Substitutions in an antibody Fv against a pyridoxamine 5'-phosphate oxidase N-terminal domain-containing protein from Chloroflexota

Target sequence: MQLDKIEEIVALNNSAVFTTFRRNGAVQMSIVTVGVLNNGVAFTISPGSAKLSNLRRNPRCSLMVSQSDWRDYAVLEGNAQILSPDTTSIEELRLTLREVYRAGSGKEHPDWEEFDQAVKEDRRSAIIVVPEHIYYGNAG

Starting Fv, numbered sequentially along each chain: VH: DVKLQESGGGLVQPGGSLKLSCAASGFTSNFNLESWVRQTPEKRLEWVAYILVLIGATYYPDTVKGRFTISRDNAKNTLYLQMNSLKEDTAMYYCARELRTPGKSLGLGVWGAGTTVTVSS VL: DIQMTQSPSSLSASLGGKVTITCKASQDIDNDLAWYQHKPGKGPRLLIHYASTLFPGIPSRFSGSGSGRDYSFSISNLEPEDIATYYCLQRARGLTFGGGTKLEIK

The two are predicted to dock like this:
Amino acid sequence: MQLDKIEEIVALNNSAVFTTFRRNGAVQMSIVTVGVLNNGVAFTISPGSAKLSNLRRNPRCSLMVSQSDWRDYAVLEGNAQILSPDTTSIEELRLTLREVYRAGSGKEHPDWEEFDQAVKEDRRSAIIVVPEHIYYGNAG
Amino acid sequence: DVKLQESGGGLVQPGGSLKLSCAASGFTSNFNLESWVRQTPEKRLEWVAYILVLIGATYYPDTVKGRFTISRDNAKNTLYLQMNSLKEDTAMYYCARELRTPGKSLGLGVWGAGTTVTVSS
Amino acid sequence: DIQMTQSPSSLSASLGGKVTITCKASQDIDNDLAWYQHKPGKGPRLLIHYASTLFPGIPSRFSGSGSGRDYSFSISNLEPEDIATYYCLQRARGLTFGGGTKLEIK
Repeated sequence: MQLDKIEEIVALNNSAVFTTFRRNGAVQMSIVTVGVLNNGVAFTISPGSAKLSNLRRNPRCSLMVSQSDWRDYAVLEGNAQILSPDTTSIEELRLTLREVYRAGSGKEHPDWEEFDQAVKEDRRSAIIVVPEHIYYGNAG
Repeated sequence: DVKLQESGGGLVQPGGSLKLSCAASGFTSNFNLESWVRQTPEKRLEWVAYILVLIGATYYPDTVKGRFTISRDNAKNTLYLQMNSLKEDTAMYYCARELRTPGKSLGLGVWGAGTTVTVSS
Repeated sequence: DIQMTQSPSSLSASLGGKVTITCKASQDIDNDLAWYQHKPGKGPRLLIHYASTLFPGIPSRFSGSGSGRDYSFSISNLEPEDIATYYCLQRARGLTFGGGTKLEIK
């Protein structure tokens, strides 16, 4: 799936509404900072978060992205890929977390060694959503 | 029971080019890391490229950066190594793939048998 | 770059015996170290990952230990099929192999 249009939107506003499903089927929503990486949309989350627990049970999720005024939007539906410290090699996770930062911020981190240490201490996980379906809308 | 098979090795003159392929067959388990690793005539093993498949990011040591390019055709489940400006690159070239069980990476657990590249005038 | 110093470069031992191979990293690699067996005409075979965890299907006579910069690999009850070259690999920062240890059995 081509993400060129999504990348254009995210370049203007990298805040997204992220949805997961609770055990009872209810939707859980949160705001995440996203970047486009190849065929997916990526962000990081901390351990113990509700969205991480929900994704481990059910990887189905959605992201809504929009420019800053939230009038024209896109919704990406798909499954999350989870890269966590307990399931992923040190090198693989370190590099992935750096790429997520680059994609989300559009910049290099001023001190990558400090960044690596911080995300390792925080036990950050990378989440990559590979869209299966994308739809577009506007606010009336 | 995934199997990897390299191809495309051969004899090439200094400054020449070759493209290696690594076809995968068998199971379709999740993975994120694939790599090219070479064994020199001195029997030293060195990585020459790897790709983080989920995000498409590629990485190279300084010895080959700018000369080698790793890429992947996901539809064909095939990994490539384009090698240009060949010089001290004589080696047996292996492809390797991360092996994952549900919830955990087991490291580079799947390897091909290799393909030989000889750079000779 | 992380350098890996593997010792010894070659070993000769008797069937049924035990050998130990070491790898020392130039900096802490937080147990992200693997051990491989390599035979001519075949690809490397993963034996141990994360310093001490046996890869599925590998006999328990293979073992690994260590932490920080210093790691060891042992083979007990040596068998003829253990004739091979053995390598460590660190994966904490890049991928760096040790120089290898050629094992011969008398």

All structures and effects on binding here come from computer prediction, not measurement.

1. The first substitution is L to R at heavy position 52, in CDR-H2, where the leucine only grazes target E92, L95 and T96. Adding it should make binding much weaker. The model cannot place the variant reliably, so there are no new contacts to read. Possibly a long, charged side chain does not fit against this partly nonpolar helix face. The starting design remains the running best.

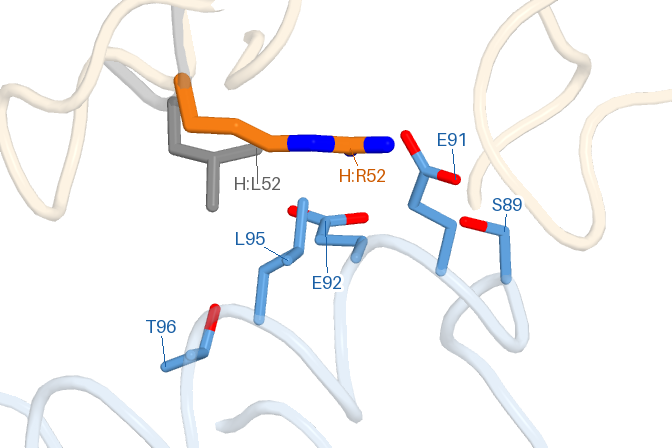
L to R at heavy 52 near target E92, L95 and T96, with the old side chain gray, the new one orange and the target's residues blue. Here and below, any dashes link polar atoms that lie close in one sampled model; only those that persist from model to model count as bonds in the text.

2. This variant pairs N to Q at heavy position 32 with L to G at heavy position 54. N32 hydrogen-bonds to and rests against target E92, while L54 packs against target Q81 and I128. With both substitutions, predicted binding holds about steady. Q32 just brushes E92, and G54 sits loosely by target N38 and N39. The original contacts may be dispensable, or the two changes may offset each other. Neither is kept.

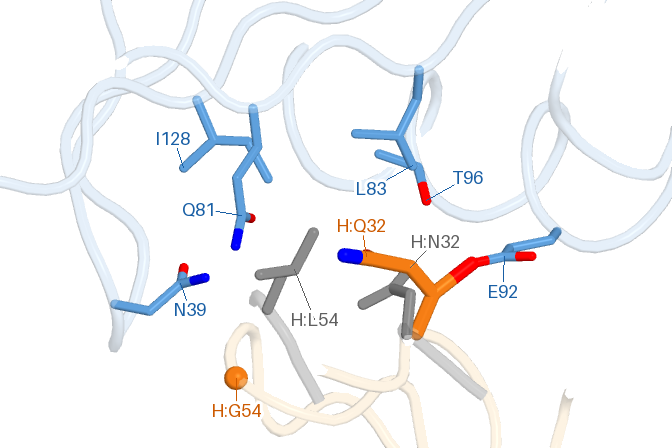
L to G at heavy 54 and N to Q at heavy 32, with target N39, Q81, E92 and I128.

3. Next is L to R at heavy position 33, a CDR-H1 residue with no consistent target contact. The mutant's target binding is predicted to be greatly diminished, and no trustworthy pose emerges. Contacts do not explain this, though the leucine may support the binding loops in a way a charged residue cannot. It stays.

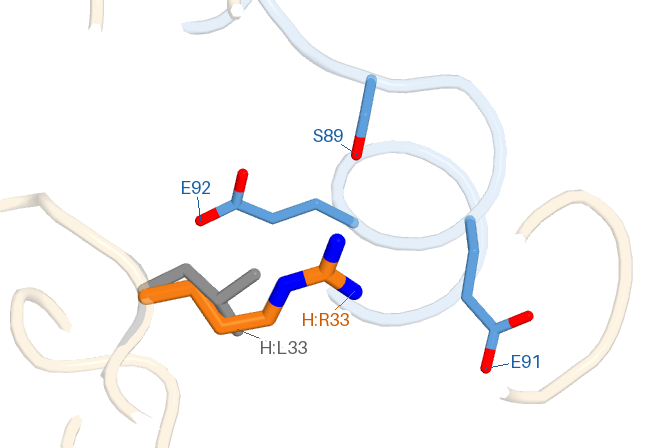
L to R at heavy 33, with target S89, E91 and E92.

4. Here D to E at light position 30 comes with R to L at light position 91. D30 lies against target I90 and forms a salt bridge with target K120. R91 hydrogen-bonds to target S89 and shares a backbone hydrogen bond with target E91. The prediction flags the pair as a possible no-op for affinity. E30 does what the aspartate did, and L91 packs on S89 and keeps the backbone bond, although heavy N32 stops packing on target E92. Keeping most contacts probably explains the tie, and the running best is unchanged.

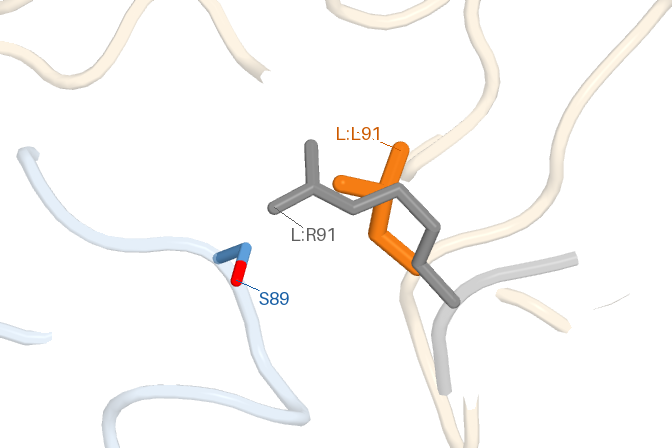
R to L at light 91, with target S89.

5. Now comes L to E at heavy position 54, the leucine resting on target Q81 and I128. This yields a binder predicted to grip the target less firmly than the running best. E54 makes a backbone hydrogen bond to target N39 but loses the packing. Since glycine was tolerated in variant 2, albeit with a second substitution, the likelier problem is a charge beside nonpolar I128. L54 is retained.

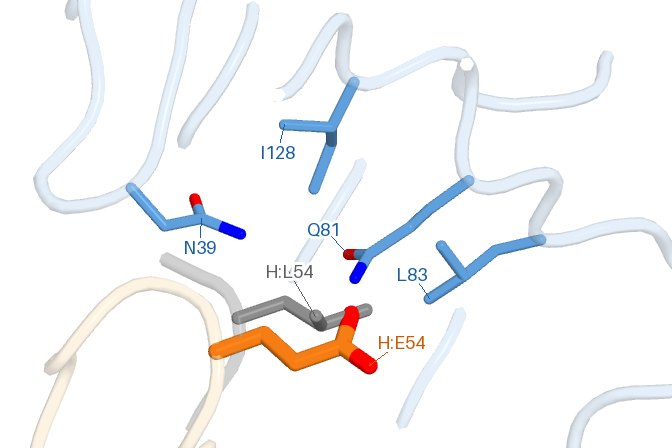
L to E at heavy 54, with target N39, Q81 and I128.

6. The substitution is Y to R at heavy position 59, in CDR-H2. The tyrosine packs on target L95 and hydrogen-bonds to target E99. Adding the arginine should make binding tighter. R59 still leans on L95, without the E99 bond, and the interface shifts around it. Heavy L52, I55 and P102 gain packing on target E92, L95 and P59, respectively. Heavy I55 leaves target L37, heavy A57 leaves E99, and light D30 leaves target I90. Arginine plausibly suits this acidic helix because its stem can cover L95 while its tip carries positive charge, although no new salt bridge appears for it. This becomes the running best.

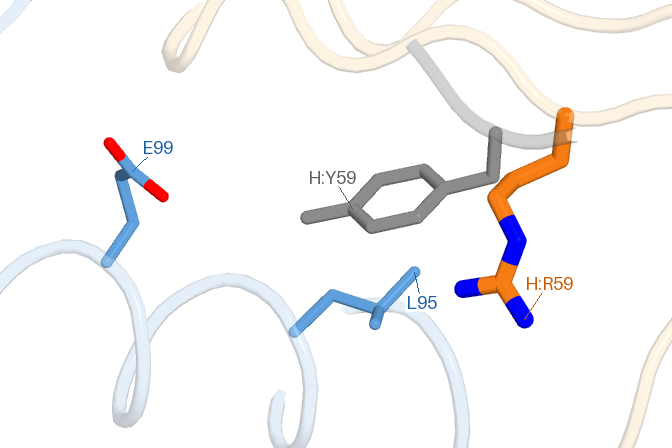
Y to R at heavy 59, with target L95 and E99.

7. R to L at light position 91 returns, this time alone. In the current design, R91 packs on target S89, bonds to it through the backbone and forms a salt bridge with target E92. With the leucine, predicted binding weakens. L91 is left with a backbone hydrogen bond to target E91. Variant 4 had no E92 salt bridge to lose, which may explain the difference, though it also carried a second substitution. R91 stays.

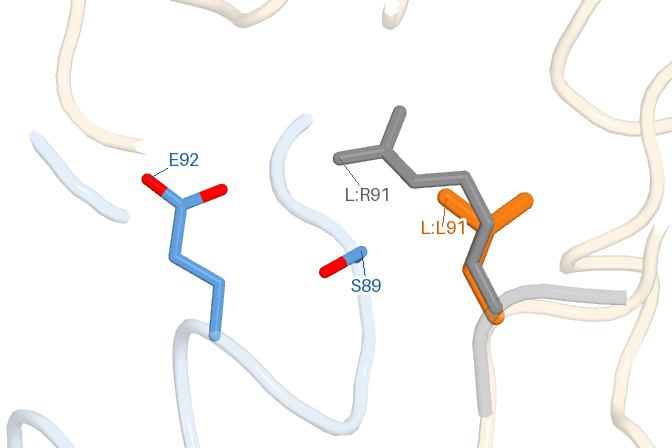
R to L at light 91, with target S89 and E92.

8. This variant combines R to Y at heavy position 59 with P to K at heavy position 102, in CDR-H3. R59 rests on target L95, while P102 packs on target P59 and makes a backbone hydrogen bond with target I82. The mutant's target binding is expected to be diminished. Y59 still covers L95, but K102 finds no stable partner. Heavy R100 moves from the backbone of I82 to that of target T87, and heavy I55 returns from L95 to target L37. Undoing variant 6 could account for the drop, so the proline's share is unknown. Neither substitution is carried forward.

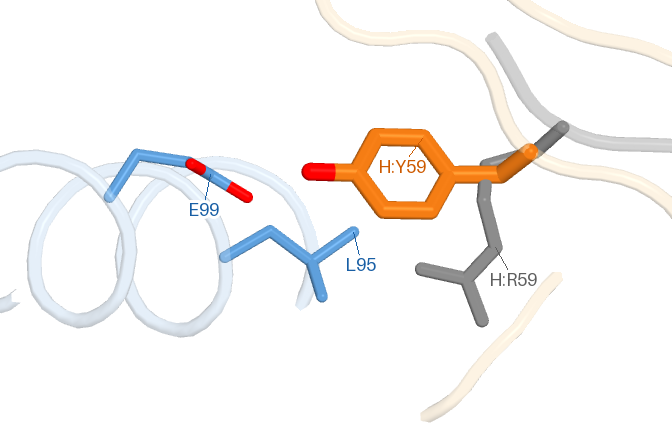
R to Y at heavy 59, with target L95 and E99.

9. Next, S to Y at heavy position 105 joins I to L at light position 29. S105 makes a backbone hydrogen bond with target T87, and I29 scarcely reaches target I90. The prediction flags a possible large affinity loss. L29 remains peripheral, while Y105 trades the backbone bond for packing on target T87, T88 and S89. Heavy R100 loses target I82, and heavy P102 comes off target P59. The bulky ring may displace CDR-H3, but this pair cannot isolate its effect. Both are dropped.

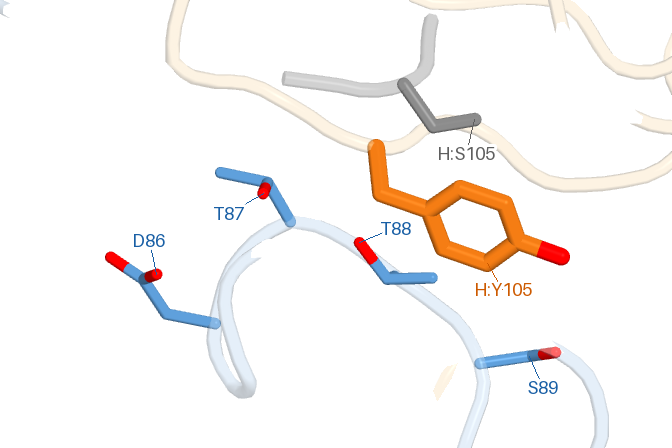
S to Y at heavy 105, with target D86, T87, T88 and S89.

10. The substitution is R to N at heavy position 100, where the arginine hydrogen-bonds to target Q81 and the backbone of target I82. It yields a binder expected to hold the target less firmly than the running best. N100 makes no lasting contact, and heavy P102 also loses its backbone bond to I82. Asparagine is probably too short to reach this strand and anchor the loop. R100 is retained.

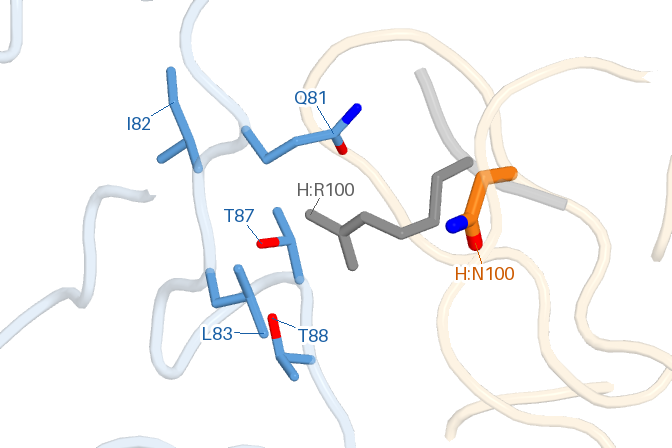
R to N at heavy 100, with target Q81, I82 and T87.

11. Here A to S at heavy position 57 accompanies G to S at light position 94. A57 now has no regular target contact, and the backbone of G94 hydrogen-bonds to target E91. Adding the two serines should make binding tighter. S57 still makes no consistent contact, and S94 keeps the same bond. The contacts therefore do not explain the gain, and neither serine can be credited alone. Both enter the running best.

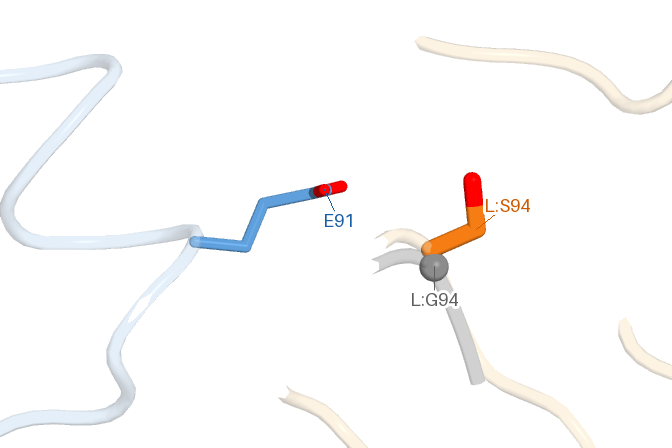
G to S at light 94, with target E91.

12. This variant has G to V at heavy position 103 and R to S at light position 93. G103 lightly touches target I82 and T87, while R93 sits near the like charge of target R94. With these substitutions, predicted binding improves. V103 packs against target R56, and S93 only skims target E91 and R94. Added packing and relief of charge repulsion are both plausible causes, and they cannot be separated here. The pair becomes part of the running best.

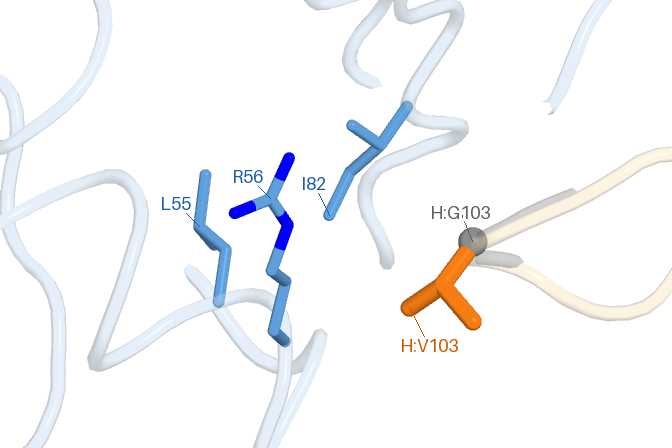
G to V at heavy 103, with target L55, R56 and I82.

13. Now R to P at heavy position 100 comes with F to Q at light position 55. R100 bonds to target Q81 and the I82 backbone, and by now also forms a salt bridge with target E92. F55 has no steady partner on the target. The mutant's target binding is predicted to be sharply diminished. Neither new residue engages the target, and heavy P102 and V103 lose their contacts with target P59, I82 and R56. Losing the arginine anchor is a likely cause, given variant 10, though proline's rigidity or Q55 may contribute. The running best stands.

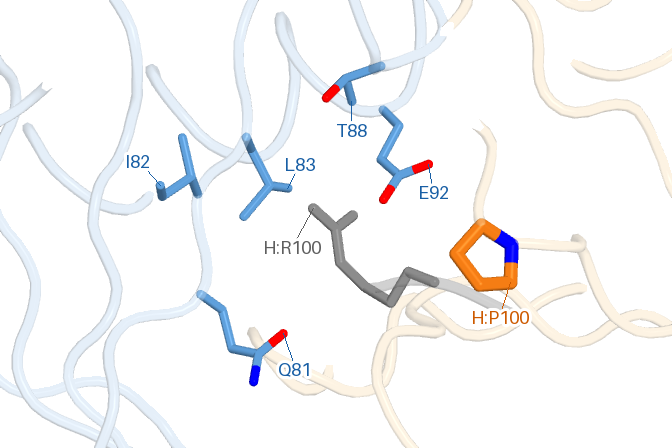
R to P at heavy 100, with target Q81, I82 and E92.

14. R to G at heavy position 100 is paired with R to Y at light position 91. Both arginines form salt bridges with target E92. R100 also holds target Q81 and I82, and R91 packs on target S89. The prediction flags a possible severe affinity loss, with no dependable pose. Removing both positive partners of E92 is a plausible cause, consistent with the separate losses in variants 7 and 10. Both arginines stay.

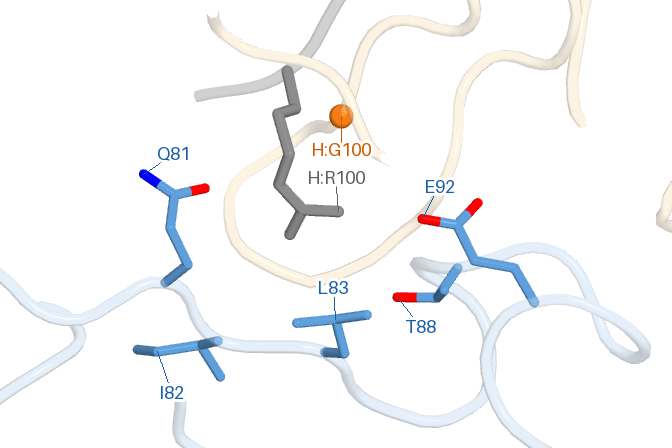
R to G at heavy 100, with the variant laid onto the earlier design's pose beside target Q81, I82 and E92.

15. The substitution is Y to H at light position 50, in CDR-L2, where the tyrosine lies against target D86. It yields a binder predicted to grip about as firmly as the running best. H50 only brushes the target loop from D86 to S89. Meanwhile, heavy Y50 gains packing on target L95 and heavy R59 gains a salt bridge with target E91, which may compensate. The histidine is not adopted.

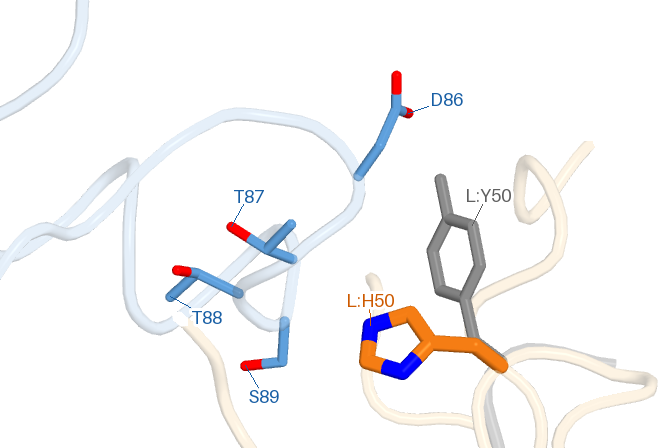
Y to H at light 50, with target D86, T87, T88 and S89.

The overall best is variant 12, which has a confidently modelled interface and is predicted to bind far better than the start. It carries heavy S57, R59 and V103, and light S93 and S94.

Final sequence: VH: DVKLQESGGGLVQPGGSLKLSCAASGFTSNFNLESWVRQTPEKRLEWVAYILVLIGSTRYPDTVKGRFTISRDNAKNTLYLQMNSLKEDTAMYYCARELRTPVKSLGLGVWGAGTTVTVSS VL: DIQMTQSPSSLSASLGGKVTITCKASQDIDNDLAWYQHKPGKGPRLLIHYASTLFPGIPSRFSGSGSGRDYSFSISNLEPEDIATYYCLQRASSLTFGGGTKLEIK

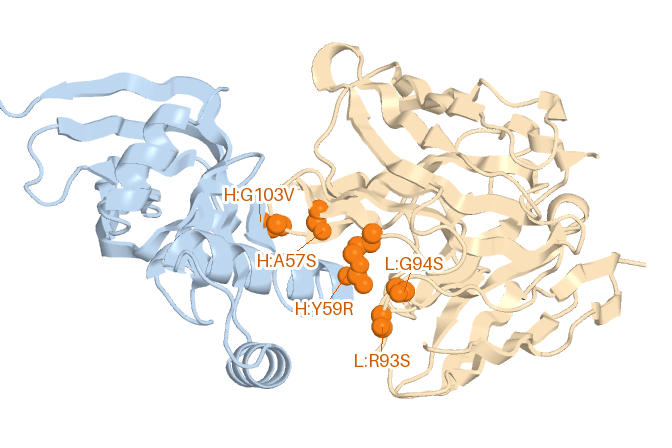
The whole final complex, with the target pale blue, the binder pale orange and the side chains that differ from the start as orange spheres.

The predictions favor a binder that meets the target's acidic helix with well-placed arginines. Heavy R100 and light R91 pair with target E92, and R100 also reaches target Q81 and I82. Heavy Y50 and the backbones of light A92 and S94 hydrogen-bond to target E91. Target L95 is covered by nonpolar heavy L52 and I55 and by heavy R59, which is preferred over tyrosine.

In CDR-H3, the favored design has P102 on target P59, V103 on target R56 and a small S105 bonded through its backbone to target T87. It also has a small, neutral residue at light 93, beside target R94. The preferences at these positions come only from paired substitutions, so they are less certain.

The predictions argue against arginine at heavy 33 or 52, glutamate at heavy 54, and replacing heavy R100 or light R91 once they engage the target as they do here. Bulk at heavy 105 is also suspect.